Biochemist: The target is a bacterial RusA-like endodeoxyribonuclease.

Target sequence: MPIIPFEFLISRRPVSLQAKPKGLNEWKNFVRSEAEKFWKGDSPIKVSYLQLTLVYICSDDSPPDTDNIIKPIQDALIGLVYEDDNLVLDVDSHRRFMSDPIDITNLPLLLREGAIIGEECVYVKVSESQPLEQYL

Starting minibinder: GIEEATKEALRFIYGDVGEKGDFKNLFPVFYRVRKVFKDEIDEAEESGDYERARYVESKWEALKDYARVEVNYYVQKAKQ

The two are predicted to dock like this:
């Protein structure tokens, strides 16, 4: 059974790359702990090139910027999902406010189920990178 | 209270004014409803009423489990 695409949900406000080291490290440990619940691989991916996809559903209360949530999450998966983050060639990151309508009917199942958890959340997917022209 | 919050959440799942549930606003509704449950748990714990706190938490978990099943059902039905 293929281990990618790999998906998991983090039901907590993400910590920004600009946060203090203690808070940032605690966040990375939490991300890794949550990913471990879903990861089915025997070892980290070593040779495939990968896309990281993030969807952050945030409240209006000063949420971290889209770009600042990427690297902490990407780094947290090193040594679990992939051996080195230089395998991650593509990053696709989205932030949406709960206060704006979000139609859940066509969302990935984990993100749809995130709607009822009652917390801010980040949907994370690791998938195989595609030819460059498919992203343009 | 938690009883009214529960009714609010269910209204958004089922819809009650001629339409199927409000699938565009579930995130903010459940965010708001969860806060009601969290506040009641915190209040119970601060007063030392740990039995009440556990009761409220169990009601939240039940609502969440119920909502997951119902939302998925109505989403699949809406796609048909």
């Amino acid at each position: 059974m293929p281990i990618i695409p790999f998906e998991f949900l983090i039901s907590r406000r993400p910590v920004s790359l600009q946060a203090k080291p203690k808070g940032l490290n605690e966040w990375k440990n939490f991300v890794r702990s949550e990913a471990e619940k879903f990861w089915k691989g025997d070892s980290p991916i070593k040779v495939s090139y990968l896309q990281l996809t993030l969807v952050y559903i945030c409240s209006d209360d000063s949420p971290p910027d889209t770009d600042n949530i990427i690297k902490p999450i990407q780094d947290a998966l090193i040594g679990l999902v992939y051996e080195d983050d230089n395998l991650v060639l593509d990053v696709d990151s989205h932030r949406r406010f709960m206060s704006d309508p979000i139609d859940i009917t066509n969302l990935p199942l984990l993100l749809r189920e995130g709607a009822i958890i009652g917390e801010e959340c980040v949907y994370v997917k690791v998938s195989e990178s595609q030819p460059l022209e498919q992203y343009l | 209270g938690i009883e009214e919050a529960t009714k609010e959440a269910l209204r958004f799942i089922y819809g009650d004014v001629g339409e199927k549930g409000d699938f565009k606003n579930l995130f903010p509704v459940f965010y708001r409803v969860r806060k009601v449950f969290k506040d009641e748990i915190d209040e119970a714990e601060e007063s030392g009423d740990y039995e009440r706190a556990r009761y409220v938490e169990s009601k939240w978990e039940a609502l969440k489990d119920y909502a997951r099943v119902e939302v998925n059902y109505y989403v699949q039905k809406a796609k048909q």

Structural biologist: All structures and binding changes here come from a model's predictions of each variant's interface, not from measurements.

Biochemist: What does L26Y+F27W+R68L do to the binder?

Structural biologist: This mutant is predicted to bind better and becomes the parent. On helix 2, Y26 keeps leucine's contact with target I104 and adds I116. W27 occupies the same largely hydrophobic target pocket as phenylalanine, formed by I57, M98, I102, I104, G114 and A115, and also reaches L107 and L111. On helix 3, L68 lies against target E113 and I116, as arginine does. Extra nonpolar contact may help, but this mutant alone cannot assign the credit.

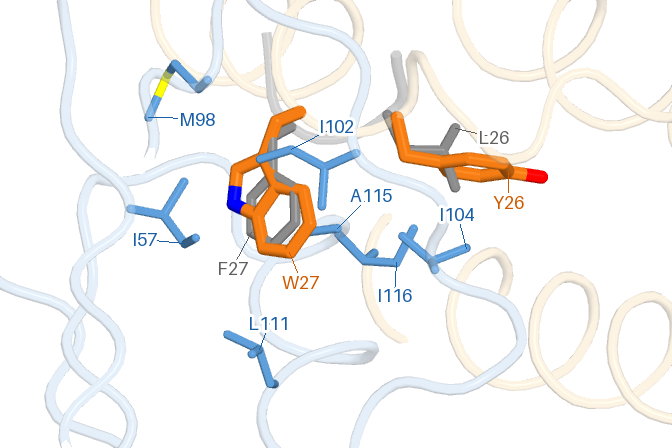
F27W and L26Y among target residues including M98, I104 and I116, with old side chains gray, new ones orange and target residues blue. In every panel, a dashed line is a polar contact in that particular model; the text goes by what most predictions agree on, which may be fewer bonds.

Biochemist: And K24R+F30D+K64Y on that parent?

Structural biologist: It is predicted to bind far worse, and the model cannot place it reliably. In the parent, loop residue K24 pairs its backbone with target I102, F30 covers target I116, and K64 only grazes the surface. Aspartate's charge beside an isoleucine is a plausible culprit, though there are no new contacts to check.

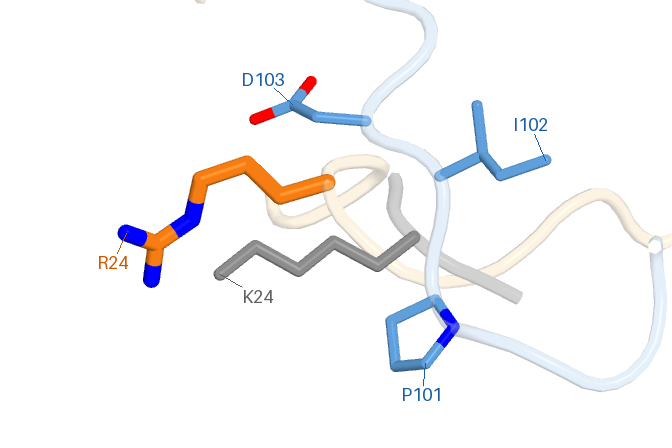
K24R, laid onto the parent's pose, beside target P101, I102 and D103.

Biochemist: What about L68F alone?

Structural biologist: Predicted binding is about the same, so leucine stays. The ring keeps the contacts with target E113 and I116 and extends to I117. Leucine apparently supplies enough nonpolar surface already.

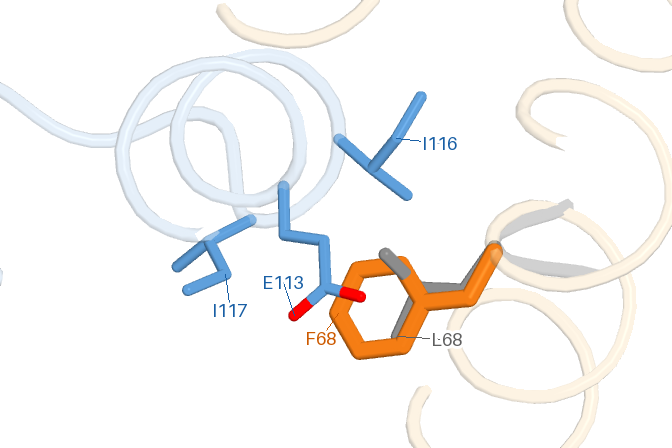
L68F with target E113, I116 and I117.

Biochemist: How does F23N+K79D fare?

Structural biologist: It is predicted to bind worse. In the loop, N23 retains the backbone hydrogen bond to target I104, but trades the ring's packing against I104 and T105 for a hydrogen bond to T105. D79 loses lysine's bond to the target T105 backbone, and binder N72 lets go of target R112. Removing a positive charge near that arginine seems insufficient compensation.

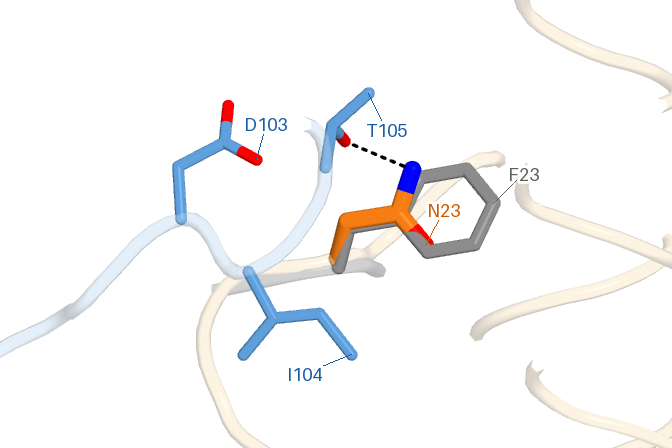
F23N beside target D103, I104 and T105.

Biochemist: And F23V+F30I+K79E?

Structural biologist: That mutant is predicted to bind far worse, with no dependable bound arrangement. It removes the rings that cover target I104, T105 and I116, along with the lysine that bonds to T105. Smaller branched side chains may be poor replacements for those rings, but the effects cannot be separated.

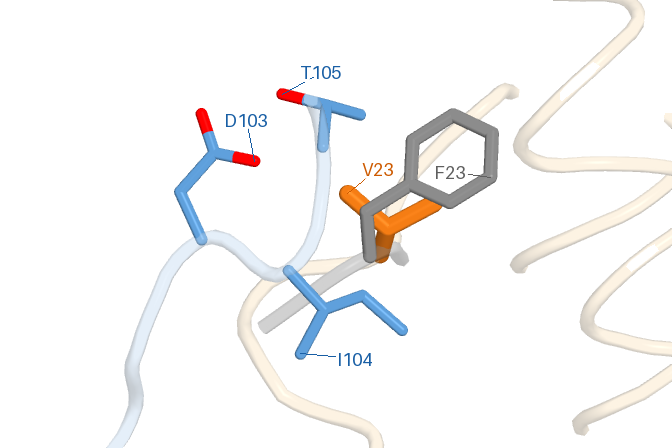
F23V with target D103, I104 and T105.

Biochemist: What happens with just F23I?

Structural biologist: It is predicted to bind worse. Isoleucine still touches target I104, but loses both the backbone hydrogen bond to it and the packing against T105. Hydrophobicity alone therefore seems insufficient, and the flat ring may fit this target loop more closely.

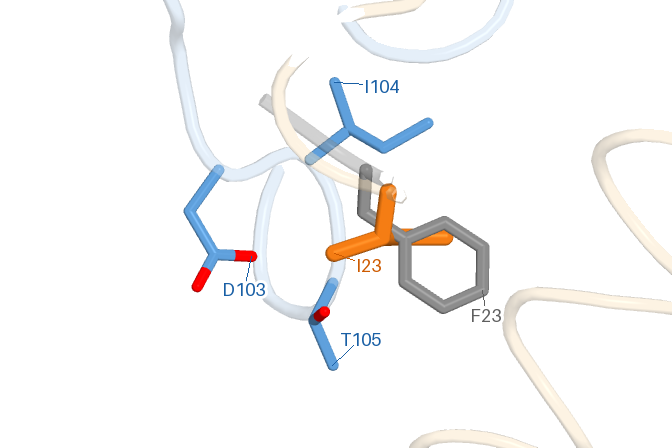
F23I next to target D103, I104 and T105.

Biochemist: What does the reversion W27F do?

Structural biologist: It is predicted to bind better, giving a new parent that retains Y26 and L68. Phenylalanine keeps tryptophan's pocket contacts except target G114. Nearby, binder P28 regains target M98, while binder Y31 and K38 regain target E119. The smaller ring may let helix 2 settle more snugly. This also points to L26Y+R68L, taken together, as the source of the earlier gain.

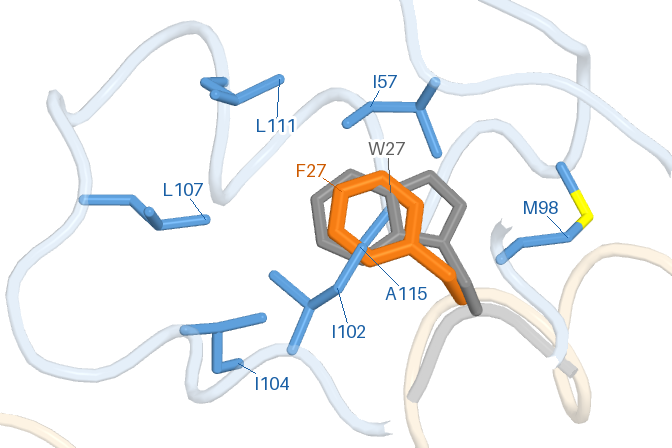
W27F among target residues including I57, M98, I102 and L111.

Biochemist: And F30V, further along helix 2?

Structural biologist: This substitution alone is predicted to make binding far worse. Valine touches target G118 instead of I116, and binder P28 shifts from target M98 toward S99, D100 and P101. I infer that the ring's reach to I116 helps hold the helix in position.

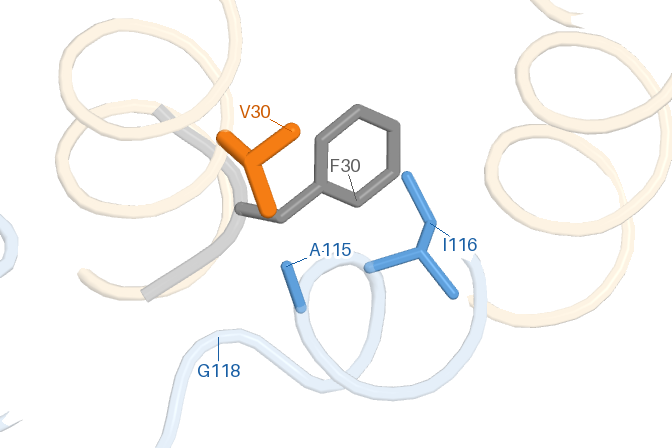
F30V with target A115, I116 and G118.

Biochemist: How about K38R+W60Y?

Structural biologist: The pair is predicted to bind worse. R38 keeps the salt bridge to target E119 but loses lysine's packing against it. On helix 3, Y60 still rests on target I117 and adds hydrogen bonds to the I116 and I117 backbone. Those bonds may barely repay the cost of displacing water, while binder F27 loses contact with target L111.

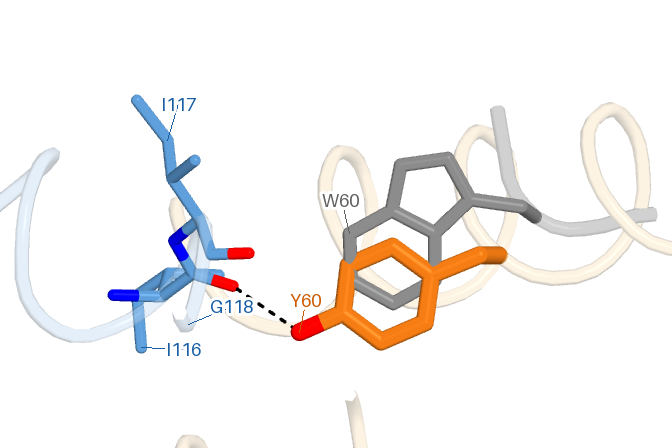
W60Y beside target I116, I117 and G118.

Biochemist: What comes of Y26H+K38L+Q76R?

Structural biologist: Predicted binding is far worse. H26 holds target I104 but not I116, and L38 cannot form the salt bridge to target E119. Binder Q76 only brushes target R112, and its replacement finds no stable partner. The losses on helix 2 look the likelier cause, although none is isolated.

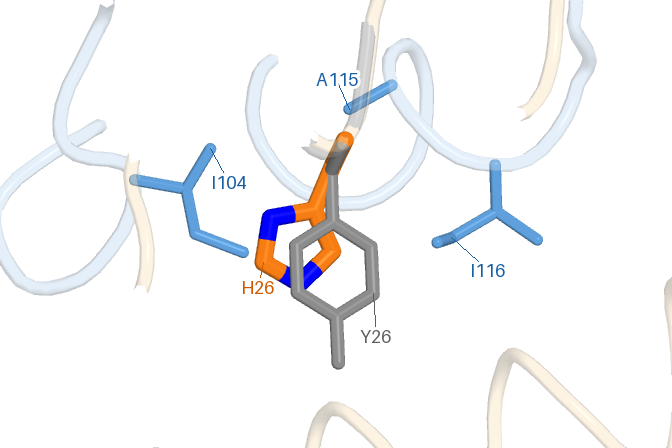
Y26H with target I104, A115 and I116.

Biochemist: And F27N+P28V?

Structural biologist: This mutant is predicted to bind far worse. N27 gives up most of the pocket and hydrogen-bonds to the target backbone at M98, D100 and I102. V28 lies against target S99, D100 and P101 instead of M98. Polar bonds at the rim probably cannot replace a buried ring, and removing proline may contribute.

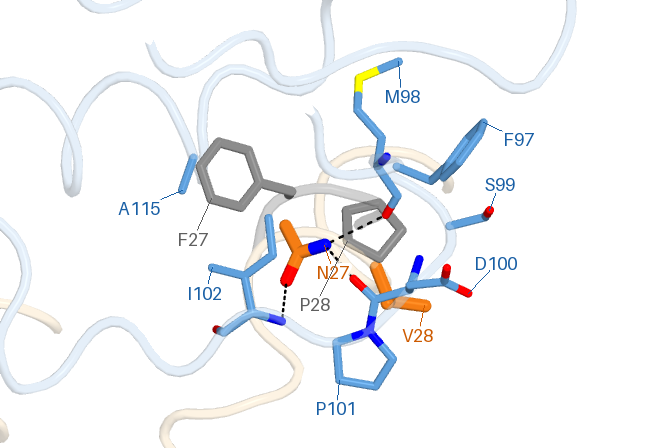
F27N and P28V near target residues including M98, D100 and I102.

Biochemist: What does K24N+R34M give?

Structural biologist: A mutant predicted to bind far worse. N24 preserves the backbone bond to target I102 and contact with D103, but no longer packs against P101 or I102. On helix 2, M34 touches target G118 and E119 without arginine's salt bridge. Both the shorter loop side chain and the missing charge could matter.

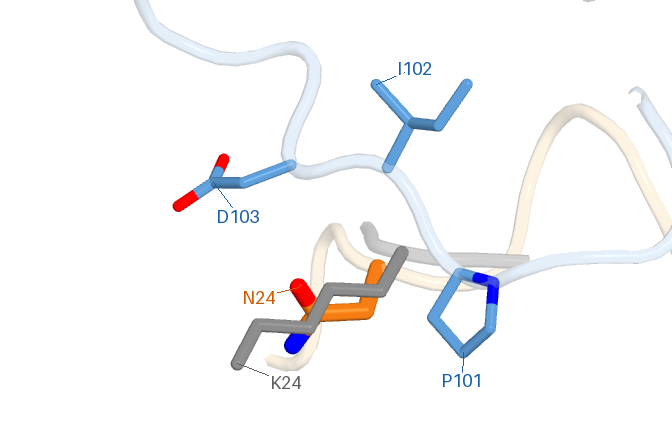
K24N beside target P101, I102 and D103.

Biochemist: And K38G+V75N?

Structural biologist: Binding is predicted to be far worse. Glycine removes the salt bridge to target E119 and may loosen helix 2. On helix 3, valine sits against target I104, T105 and R112, whereas asparagine keeps only R112. The mutant thus gives up both charge pairing and nonpolar packing.

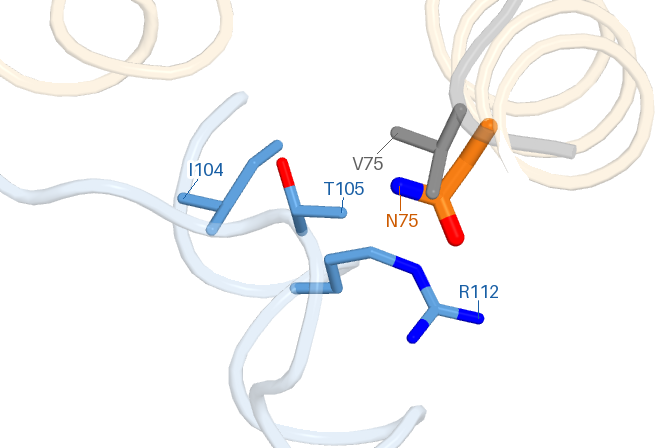
V75N with target I104, T105 and R112.

Biochemist: What about F27T by itself?

Structural biologist: It is predicted to bind worse. Threonine touches target M98, I102 and A115 and bonds to the A115 backbone, but falls short of I57, I104, L107 and L111. Binder F30 also loses target I116. A small polar side chain seems to leave this pocket underfilled.

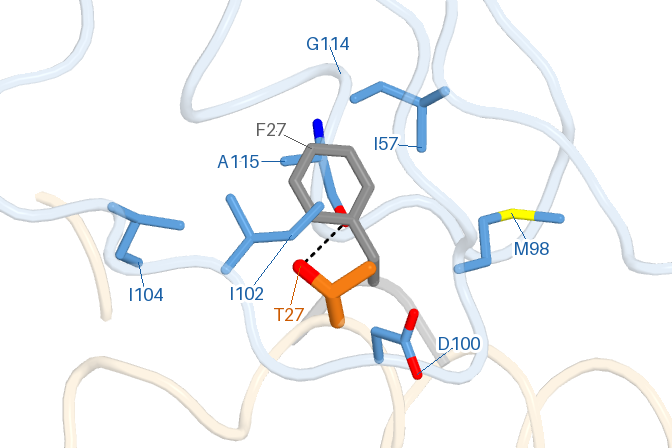
F27T among target residues including I57, M98, I102 and A115.

Biochemist: How does A67G+V75T compare?

Structural biologist: It is predicted to bind about as well as the parent, which we keep. On helix 3, G67 retains little of alanine's contact with target I116. T75 loses target T105 but holds I104 and adds a hydrogen bond to R112. Threonine's valine-like shape may explain the tolerance, though opposing effects could also cancel.

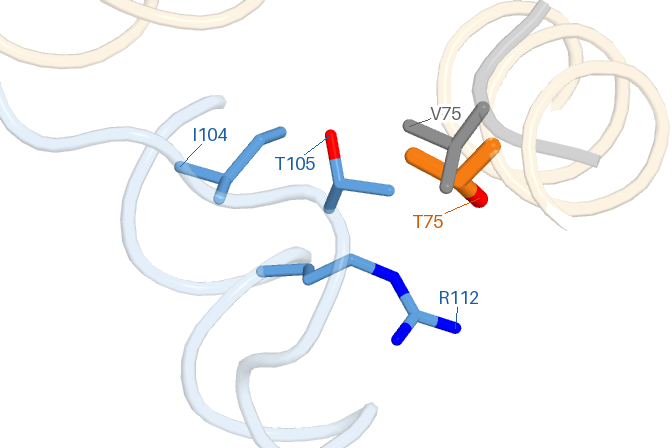
V75T beside target I104, T105 and R112.

Biochemist: And L68R+N72K?

Structural biologist: Together they are predicted to bind worse. R68 touches target I116 but loses E113. One helical turn along, N72 hydrogen-bonds to target R112 and E113, whereas K72 makes no lasting contact. Repulsion from that target arginine may push the lysine away.

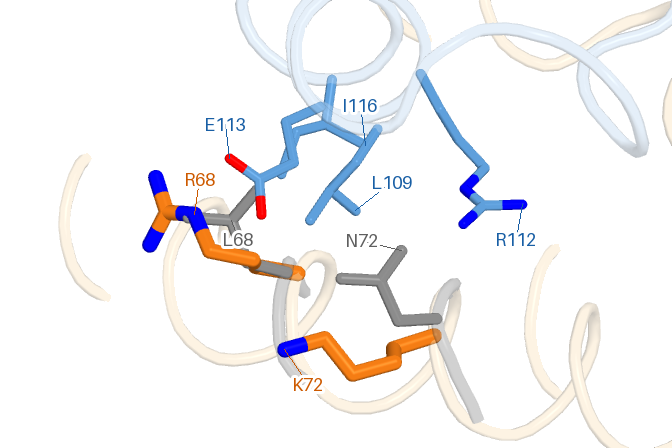
L68R and N72K with target L109, R112, E113 and I116.

Biochemist: What is the effect of K24M+F30L+R34H?

Structural biologist: It is predicted to bind far worse. M24 reproduces lysine's contacts, but L30 no longer reaches target I116. H34 packs against target I117 and G118 and exchanges the E119 salt bridge for a bond to the I117 backbone. That directs suspicion to binder positions 30 and 34, the former consistent with F30V.

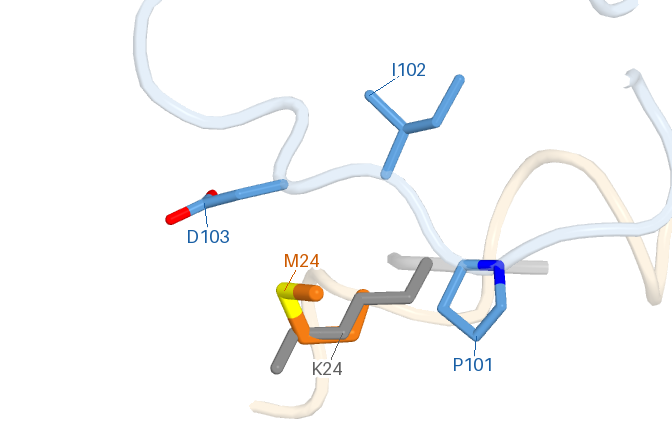
K24M next to target P101, I102 and D103.

Biochemist: And R34M+L68W+K79N?

Structural biologist: The prediction is worse binding. M34 again lacks the salt bridge to target E119. W68 keeps target E113 but leaves I116 for L109 and R112, and N79 only skims target T105. Any of these could contribute, although every mutant replacing binder R34 is predicted to bind less well.

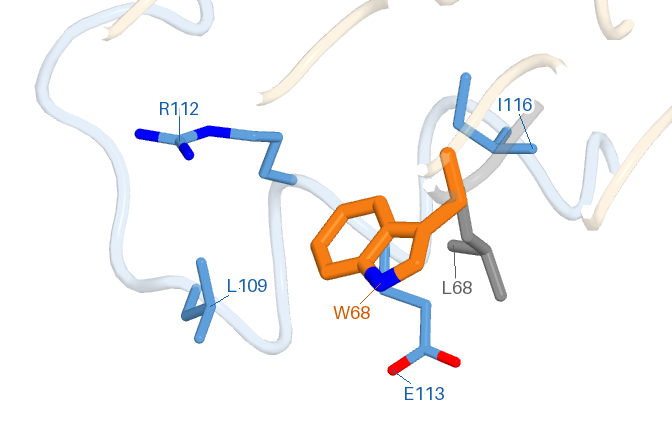
L68W with target L109, R112, E113 and I116.

Biochemist: What about Y26V+N72E?

Structural biologist: This mutant is predicted to bind better and becomes the parent. V26 keeps target I104 and touches A115 instead of I116. E72 replaces asparagine's hydrogen bonds with a salt bridge to target R112, while binder K79 loses its bond to target T105. Charge complementarity would fit both this result and the mutant containing N72K, but valine may share the credit.

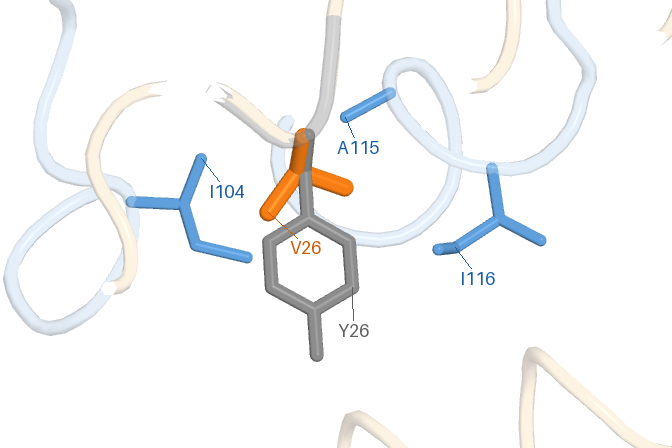
Y26V beside target I104, A115 and I116.

Biochemist: Which design ranks highest overall?

Structural biologist: That one, which differs from the start by L26V+R68L+N72E. It is predicted to bind far better than the start, with a confidently modelled interface.

Final sequence: GIEEATKEALRFIYGDVGEKGDFKNVFPVFYRVRKVFKDEIDEAEESGDYERARYVESKWEALKDYALVEVEYYVQKAKQ

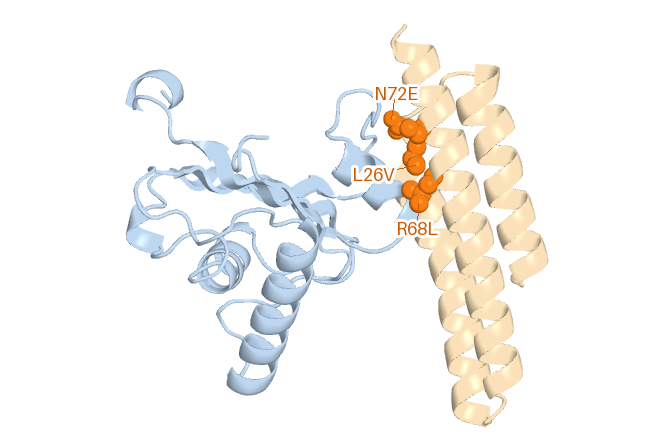
The whole final complex, with the target pale blue, the binder pale orange and the side chains of L26V+R68L+N72E as orange spheres.

Biochemist: So what does this target want from a binder?

Structural biologist: The predictions favor phenylalanine at binder positions 23, 27 and 30, each supported by a single substitution. F23 covers target I104 and T105, F27 fills the hydrophobic pocket, and F30 rests on target I116. Binder residues 23 and 24 also pair their backbone with target I104 and I102.

Around that core, the evidence comes mostly from combined substitutions. It favors positive R34 and K38 facing target E119, and negative E72 facing target R112. Valine suits binder position 26, leucine or phenylalanine suits 68, and valine or similarly shaped threonine suits 75, while W60 covers target I117.

The predictions argue against smaller or polar replacements for the phenylalanines, tryptophan at 27, a positive charge at 72, and removing the partners of target E119. Extra hydrogen bonds or contacts do not appear to compensate for losing the fit of those core rings.